Designing a minibinder against a DUF4265 domain-containing protein

A tryptophan in a proline-rich, acidic loop marks this site on the target, a DUF4265 domain-containing protein. Beside it lie strands carrying both polar and nonpolar side chains.

Target sequence: MATANGQQTSGTSRTTFEVAFDLSPEAPDWPPVAVERLWGERTAVDSELRLLNVPFFARGVAYGDLVHVRPDHDRRELVFERLNGESGHSTVRITLLDGRARRDVQDRLRAAGCSWETAAQFAALLAVDVPADGDYRALRDWLTARSGEGAIEFQESAISARHLEQVPNFPA

Starting binder, 72 residues: MRLRFRVRPRDERDRKGPLLYARRIPSDMSPDDLYLVLSFILYQVQRRTGRPAELDLYLDEDGEYEVEVYEV

Structure prediction before any mutation:
């Protein structure tokens, strides 16, 4: 009978792995970590994983993206090298400037079909997955208004080509 | 923690470069959350403007934080 990794006792090798994203400093104390690790599942292509998490800090990748990885023998881990393909999902990073905005933000994300992750050590930060079929324009307009009101700040960490087509200008 | 922010009286904000960003935020945020928020703000302002910047945190007379980011 299979155990912790869901093995069916057939000797099937594991299909999910962590991939390390080395993060370059971009400002004083940002990002707040040097490495972010995401889960990925193996595809039919060698050295390729499909991401299973939304990143908090890594830029340029989103849930479901295909990434090329390299084994690093000294670190004993897989390391991200490059994007192989977009899933169509996007990643938005939101920080709450006012904790009282949390409920409204989460309700809006839920209504938009998004999912998000939080972490205890970064309680004011939401890592947001925007589904490929989502109305990105409406979400972006809403977030922009909340930022103008001082309730949040946000960053478009990775915007898919599909979502870019929905907005007239992408400011970066 | 590699960056520390200090609360300063407003009367100590002489000789600043151009103001790039300003917000008032509630003072009831935990220290860890405040540090994260301030770090993100400084990062975003530098990314949006392309200018090197410094962040100042002031406590106003109502006990709220004033966040100001200046070009250096």
């Amino acid at each position: 009978m299979a155990t912790a990794n869901g093995q069916q006792t057939s000797g099937t090798s594991r299909t999910t792995f962590e991939v390390a994203f080395d993060l370059s400093p971009e400002a004083p104390d940002w990002p707040p970590v040097a490495v972010e690790r995401l889960w990925g599942e193996r595809t039919a292509v060698d050295s390729e994983l499909r991401l299973l998490n939304v990143p908090f800090f890594a830029r340029g990748v989103a849930y479901g993206d295909l990434v090329h990885v390299r084994p690093d023998h000294d670190r004993r881990e897989l390391v991200f090298e490059r994007l192989n393909g977009e899933s169509g999902h996007s990643t938005v990073r939101i920080t709450l400037l006012d904790g009282r905005a949390r409920r409204d933000v989460q309700d809006r994300l839920r209504a938009a079909g998004c999912s998000w992750e939080t972490a205890a050590q970064f309680a004011a930060l939401l890592a947001v997955d925007v589904p490929a079929d989502g109305d990105y324009r409406a979400l972006r307009d809403w977030l922009t208004a909340r930022s103008g009101e001082g309730a949040i700040e946000f960053q478009e960490s990775a915007i898919s080509a599909r979502h870019l087509e929905q907005v007239p200008n992408f400011p970066a | 923690m590699r960056l520390r922010f200090r609360v300063r009286p407003r009367d100590e904000r002489d000789r600043k470069g151009p103001l790039l960003y300003a917000r008032r935020i509630p003072s009831d945020m935990s220290p860890d959350d405040l540090y994260l928020v301030l770090s993100f703000i400084l990062y975003q302002v530098q990314r949006r403007t392309g200018r090197p910047a410094e962040l100042d945190l002031y406590l106003d007379e109502d006990g709220e934080y004033e966040v100001e980011v200046y070009e250096v």

Structures and outcomes alike are computed, so each verdict reflects a modelled interface rather than an experiment.

The binder lays its first helix across the site, with Leu36, Phe40 and Tyr43 against that tryptophan, target Trp30. Its second strand reaches target Glu153 and Leu97, and its N-terminal loop runs alongside target Pro28 and Asp29. Each round makes replacements in the working design, the best binder so far, and is compared with it.

Round 1 makes D33A in the binder's first helix, and predicted affinity holds steady. The aspartate rests against target Ala124, whereas alanine finds no lasting partner, so this contact appears dispensable. The starting sequence remains the working design.

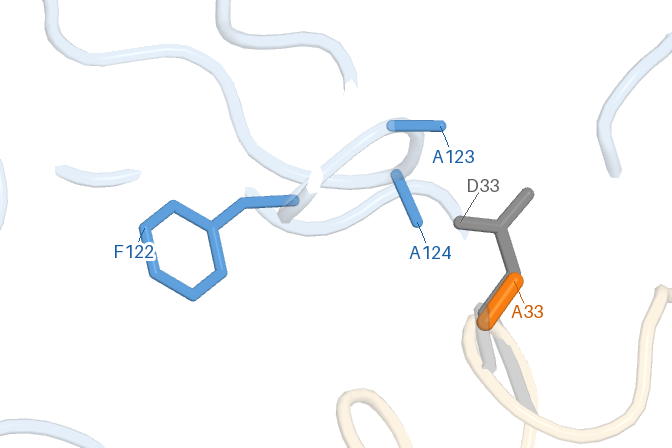
D33A near target Phe122, Ala123 and Ala124, with the old side chain gray, the new one orange and target residues blue. Only one of the repeated predictions is pictured each time, with dashes for its possible hydrogen bonds; some don't hold up in repeat predictions, and the text doesn't count them.

Round 2, R15E, brings no appreciable change in predicted binding. Neither arginine nor glutamate at this binder loop position keeps contact with the target, which probably explains why reversing the charge matters so little. Arg15 stays.

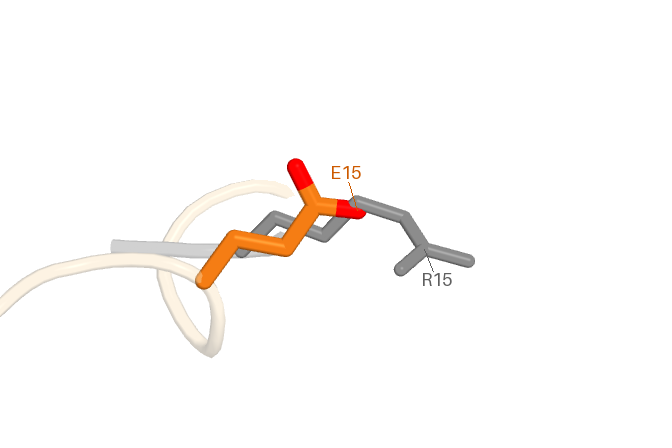
R15E, with no target residue close enough to be drawn.

In round 3, L36M+R47H gives a predicted loss. Both positions lie in the first helix. Binder Leu36 sits against target Trp30 and Phe122; methionine keeps the tryptophan but exchanges Phe122 for target Ala124 and Leu125. Binder His47 hydrogen-bonds to target Arg59, where Arg47 brings like charges together, and binder Phe40 loses touch with target Gln155. The histidine looks helpful, so the flexible methionine may be the poorer fit, but the two effects cannot be separated. Neither replacement is kept.

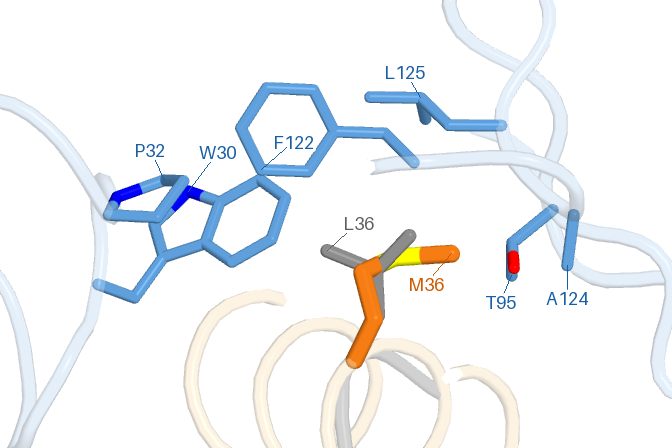
L36M among target Trp30, Pro32, Thr95, Phe122, Ala124 and Leu125.

Round 4 tries Y21F+I41F, and predicted affinity falls sharply. Binder Tyr21, on the second strand, leans on target Glu153 and hydrogen-bonds to it, while Ile41 in the helix meets target Leu97. The variant cannot be placed reliably, so its contacts are unknown. Losing the tyrosine hydroxyl, crowding the leucine with a ring, or both could be responsible. The pair is dropped.

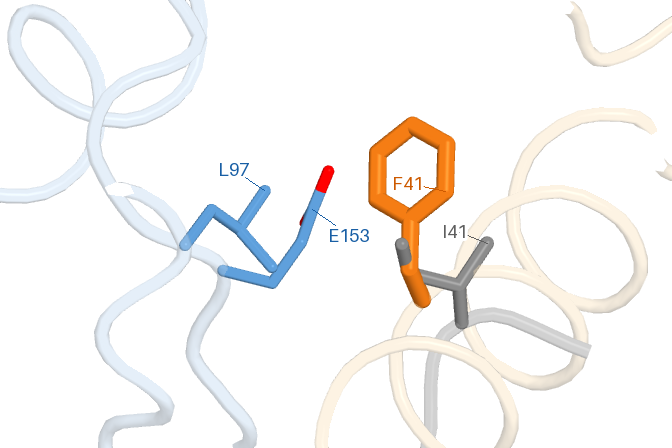
I41F with target Leu97 and Glu153.

With D11R+P31E in round 5, predicted binding is about the same. Neither binder position, 11 in a loop or 31 in the first helix, engages the target before or after. Elsewhere, binder Leu3 releases target Pro28 and Asp29 while binder Arg4 gains a salt bridge to that aspartate, possibly an even trade. The working design stands.

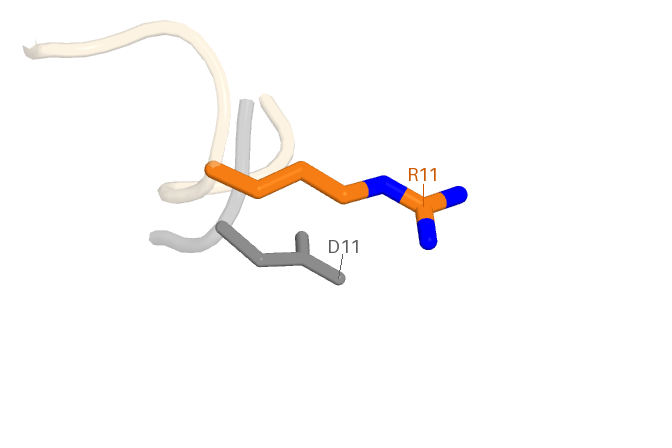
D11R, with no target residue near enough to show.

Round 6 introduces F40Y+Y43V, a large predicted loss. Binder Phe40 nestles between target Trp30 and the strand residues Arg93, Thr95, Glu153, Phe154 and Gln155. Binder Tyr43 lies against target Glu26, Ala27 and Trp30 and also meets Gln155, with a hydrogen bond. No dependable arrangement emerges for the variant. An added hydroxyl may be hard to bury at 40, and valine probably cannot span what tyrosine covers at 43, though neither is tested alone. Both are discarded.

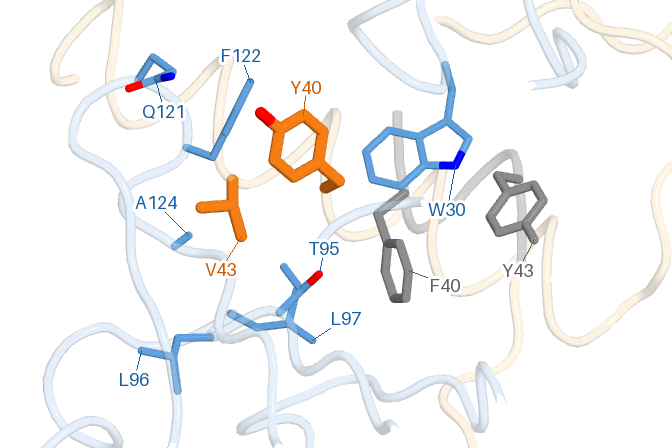
F40Y+Y43V with target residues including Trp30, Thr95, Leu97 and Phe122.

L36N+F40W, in round 7, is predicted to diminish binding greatly. The original leucine and phenylalanine both give target Trp30 a nonpolar neighbour, and the variant's position is too uncertain to reveal new contacts. Asparagine puts a polar amide into a hydrophobic patch, and tryptophan may be too bulky for the space at 40. Either could account for the result, and the binder keeps Leu36 and Phe40.

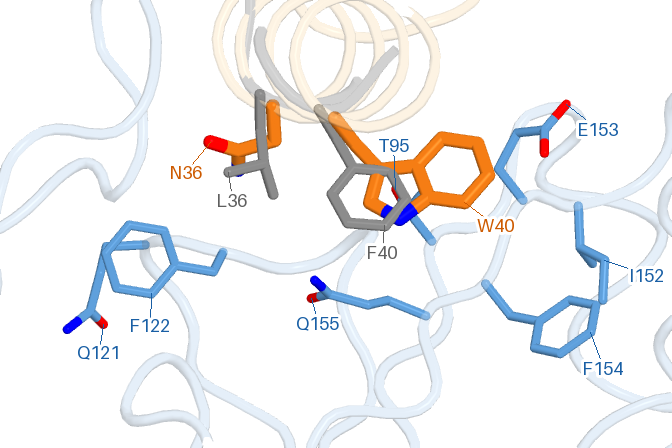
L36N+F40W laid onto the earlier design's pose, with target residues including Thr95, Phe122, Glu153, Phe154 and Gln155.

Round 8 makes L3R+R23S and leaves predicted affinity level. Binder Arg23, on the second strand, forms a salt bridge with target Glu153 and a hydrogen bond to the backbone of target Ser147; serine only grazes target Leu97. Binder position 3 also lets go of target Pro28 and Asp29, but neighbouring Arg4 takes up both, which may compensate. Even a convincing salt bridge can evidently go at little net cost. The pair is not adopted.

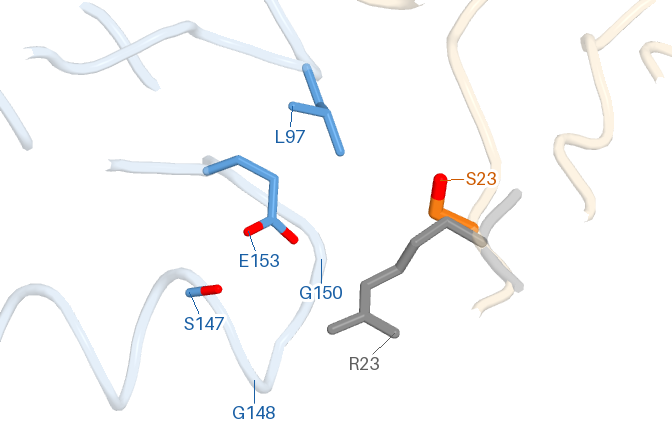
R23S near target Leu97, Ser147, Gly148, Gly150 and Glu153.

Round 9 tries Q44L, and predicted affinity rises sharply. Binder Gln44, in the first helix, touches target Gln155 and hydrogen-bonds to the backbone of target Phe154. Leucine instead lies against target Glu153 and Gln155. Binder Arg48 now supplies a hydrogen bond to the Phe154 backbone, while binder Phe40 loses its contact with that residue. Glutamate and glutamine have nonpolar stems beneath their polar tips, so leucine plausibly covers those stems while the arginine keeps the backbone satisfied. Leucine also suits a helix well. Q44L enters the working design.

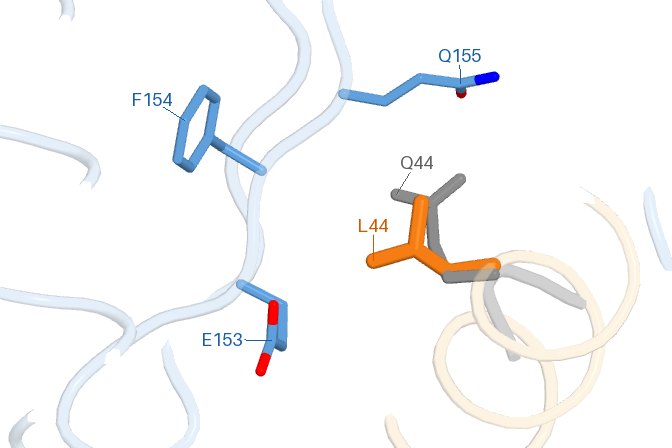
Q44L beside target Glu153, Phe154 and Gln155.

In round 10, R23K+E54D is neutral for predicted binding. Lysine keeps the positive charge but gives up the arginine's bonds to target Ser147 and Glu153, settling against target Gly150. Binder position 54, on the third strand, has no steady partner in either form. Position 23 again looks tolerant, and neither replacement is retained.

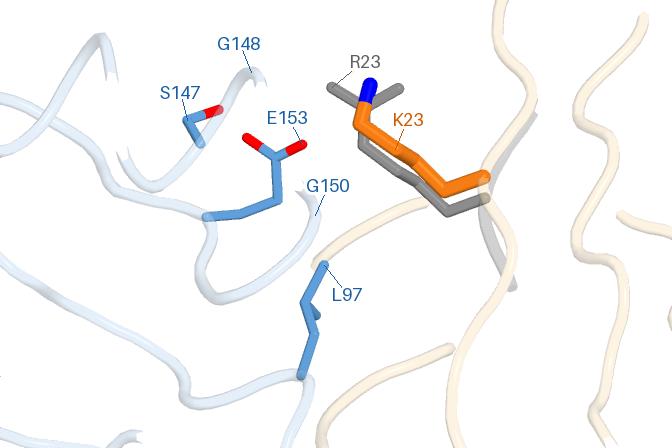
R23K with target Leu97, Ser147, Gly148, Gly150 and Glu153.

Round 11 combines L3F+F40L for a predicted loss. Leucine at 40 still reaches target Trp30 and Thr95, but no longer Arg93, Glu153 or Gln155. Phenylalanine at 3 loses the backbone hydrogen bond to target Asp29. Binder Met29 also leaves target Leu97, and binder Tyr43 loses its hydrogen bond to target Gln155, although the binder's Arg23 and Leu36 find extra contacts. An underfilled space at 40 is a likely cause, but L3F may contribute. Both are set aside.

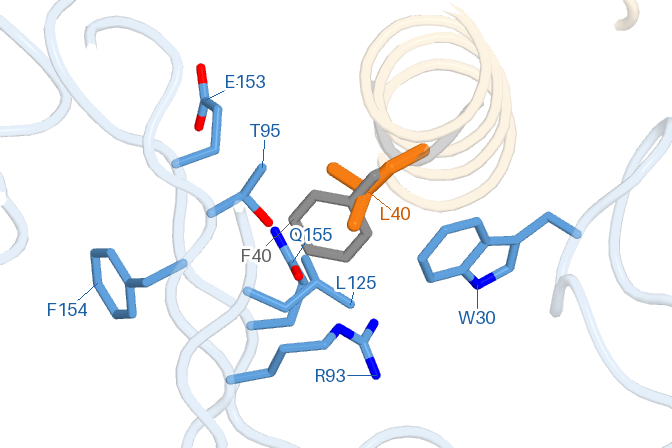
F40L among target Trp30, Arg93, Thr95, Leu125, Glu153, Phe154 and Gln155.

Round 12 makes R2K, with essentially no predicted effect. In the binder's N-terminal loop, arginine rests on target Asp29, while lysine merely brushes it. Keeping a positive charge near the acid may be enough. Arg2 remains.

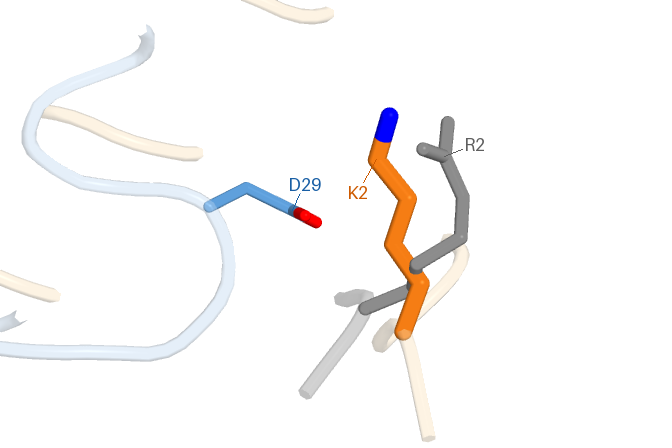
R2K beside target Asp29.

After Q46I in round 13, predicted affinity hardly moves. Glutamine and isoleucine alike only skim target Pro28 and Ala27 from the first helix, so the extra hydrophobic surface probably has little to cover. The binder retains Gln46.

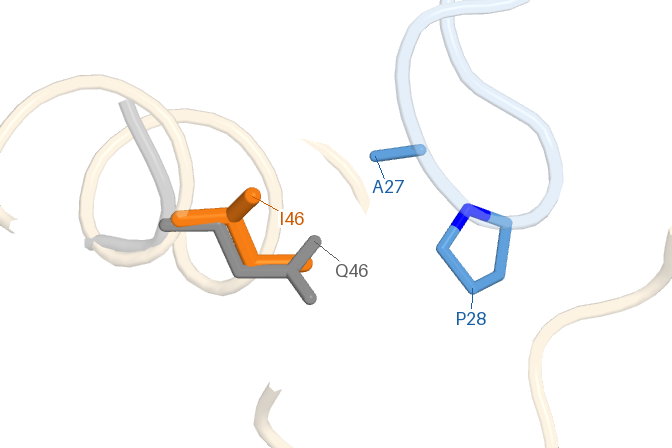
Q46I near target Ala27 and Pro28.

Round 14, M1E+S39A, is predicted to boost binding. Binder Met1 makes only glancing contact with target Pro28 and Asp29, whereas Glu1 settles on the proline and forms a backbone-to-backbone hydrogen bond with the aspartate. In the helix, binder Ser39 lightly touches target Pro28, Asp29 and Trp30, while Ala39 sits firmly against Asp29. A closer fit to this target loop seems the likely reason, perhaps aided by alanine's preference for helices. The new hydrogen bond uses main-chain atoms, so it implies no need for a negative charge. Neither replacement can take sole credit, and both join the working design.

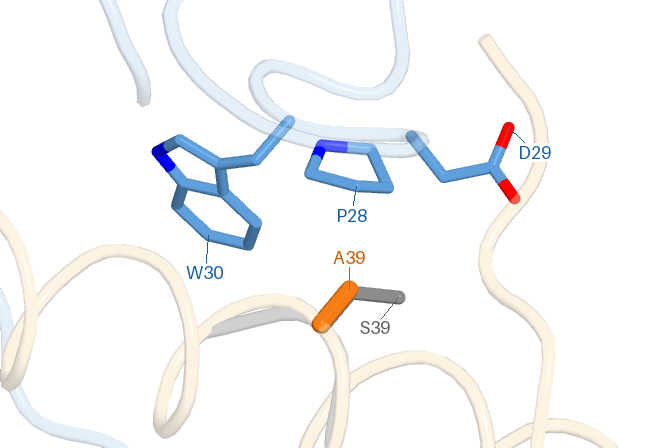
S39A beside target Pro28, Asp29 and Trp30.

Round 15 repeats R2K in this new setting, and predicted binding stays much the same. Binder Arg2 now has a salt bridge to target Asp29, while lysine makes only faint contact with that residue and target Pro28. The bridge may be too exposed to water to add much. Lysine is not taken up.

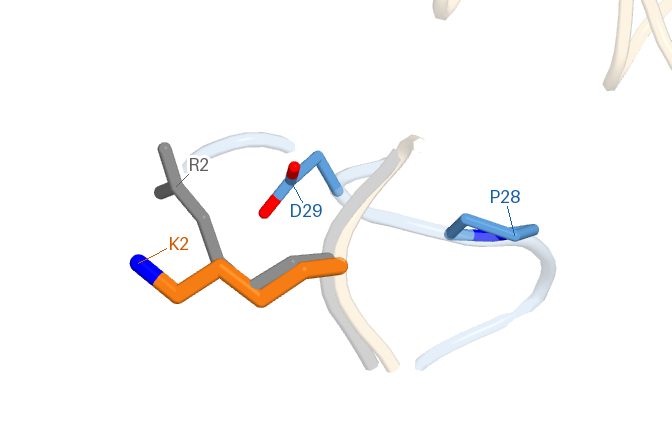
R2K near target Pro28 and Asp29.

Round 16 tries V37I, which yields neither a predicted gain nor a loss. Valine in the first helix just reaches target Thr95, Leu96, Leu97 and Ala124, and the larger isoleucine presses on the latter two. However, binder Met29 and Ile41 both lose contact with target Leu97, suggesting that packing is redistributed rather than increased. Val37 stays.

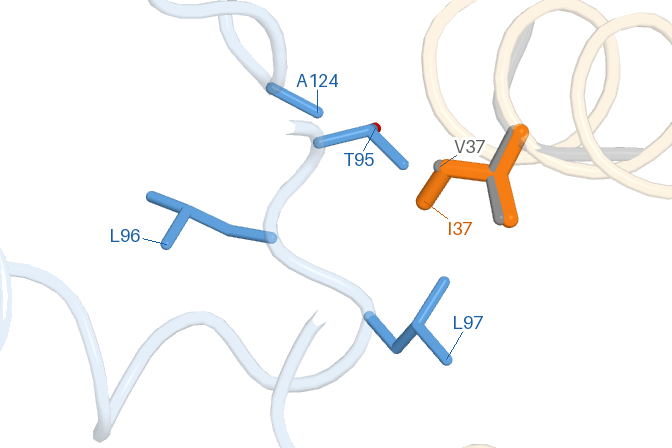
V37I with target Thr95, Leu96, Leu97 and Ala124.

The best design overall carries M1E+S39A+Q44L, with a large predicted gain over the start and a confidently modelled interface.

Final sequence: ERLRFRVRPRDERDRKGPLLYARRIPSDMSPDDLYLVLAFILYLVQRRTGRPAELDLYLDEDGEYEVEVYEV

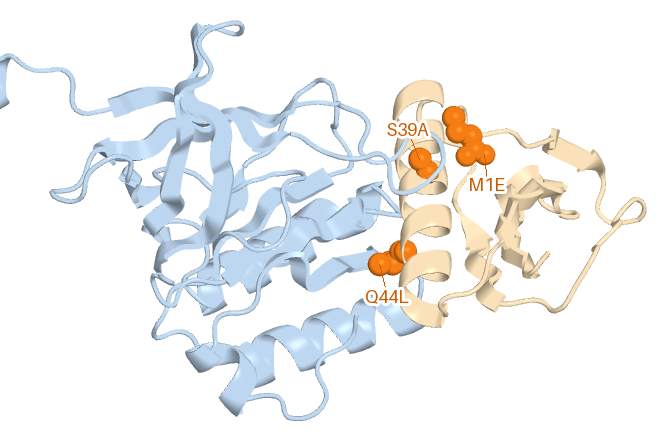
The whole final complex, target pale blue and binder pale orange, with side chains that differ from the start as orange spheres.

For this target, the predictions favor a helix with a largely nonpolar face spanning target Trp30 and the adjacent strands. In the binder, that means leucine at 36, phenylalanine at 40, tyrosine at 43 for both packing and a hydrogen bond, and isoleucine at 41 beside target Leu97. The clearest single preference is for leucine over glutamine at 44, against target Glu153 and Gln155. Around this core, binder Tyr21 and Arg48 offer polar partners to target Glu153, while a small Ala39 and Glu1, favored as a pair, fit the target loop at Pro28 and Asp29.

The predictions are largely indifferent to the replacements tried at binder positions 2, 23, 33, 37 and 46, and to those away from the interface. They argue most consistently against disturbing the core: every variant that alters Leu36 or Phe40 shows a predicted loss, as does Y21F+I41F. Those replacements all come in pairs, so individual blame is uncertain, but the cautious course is to keep the Tyr21 hydroxyl and avoid changing the size, shape or polarity of binder residues 36, 40, 41 and 43.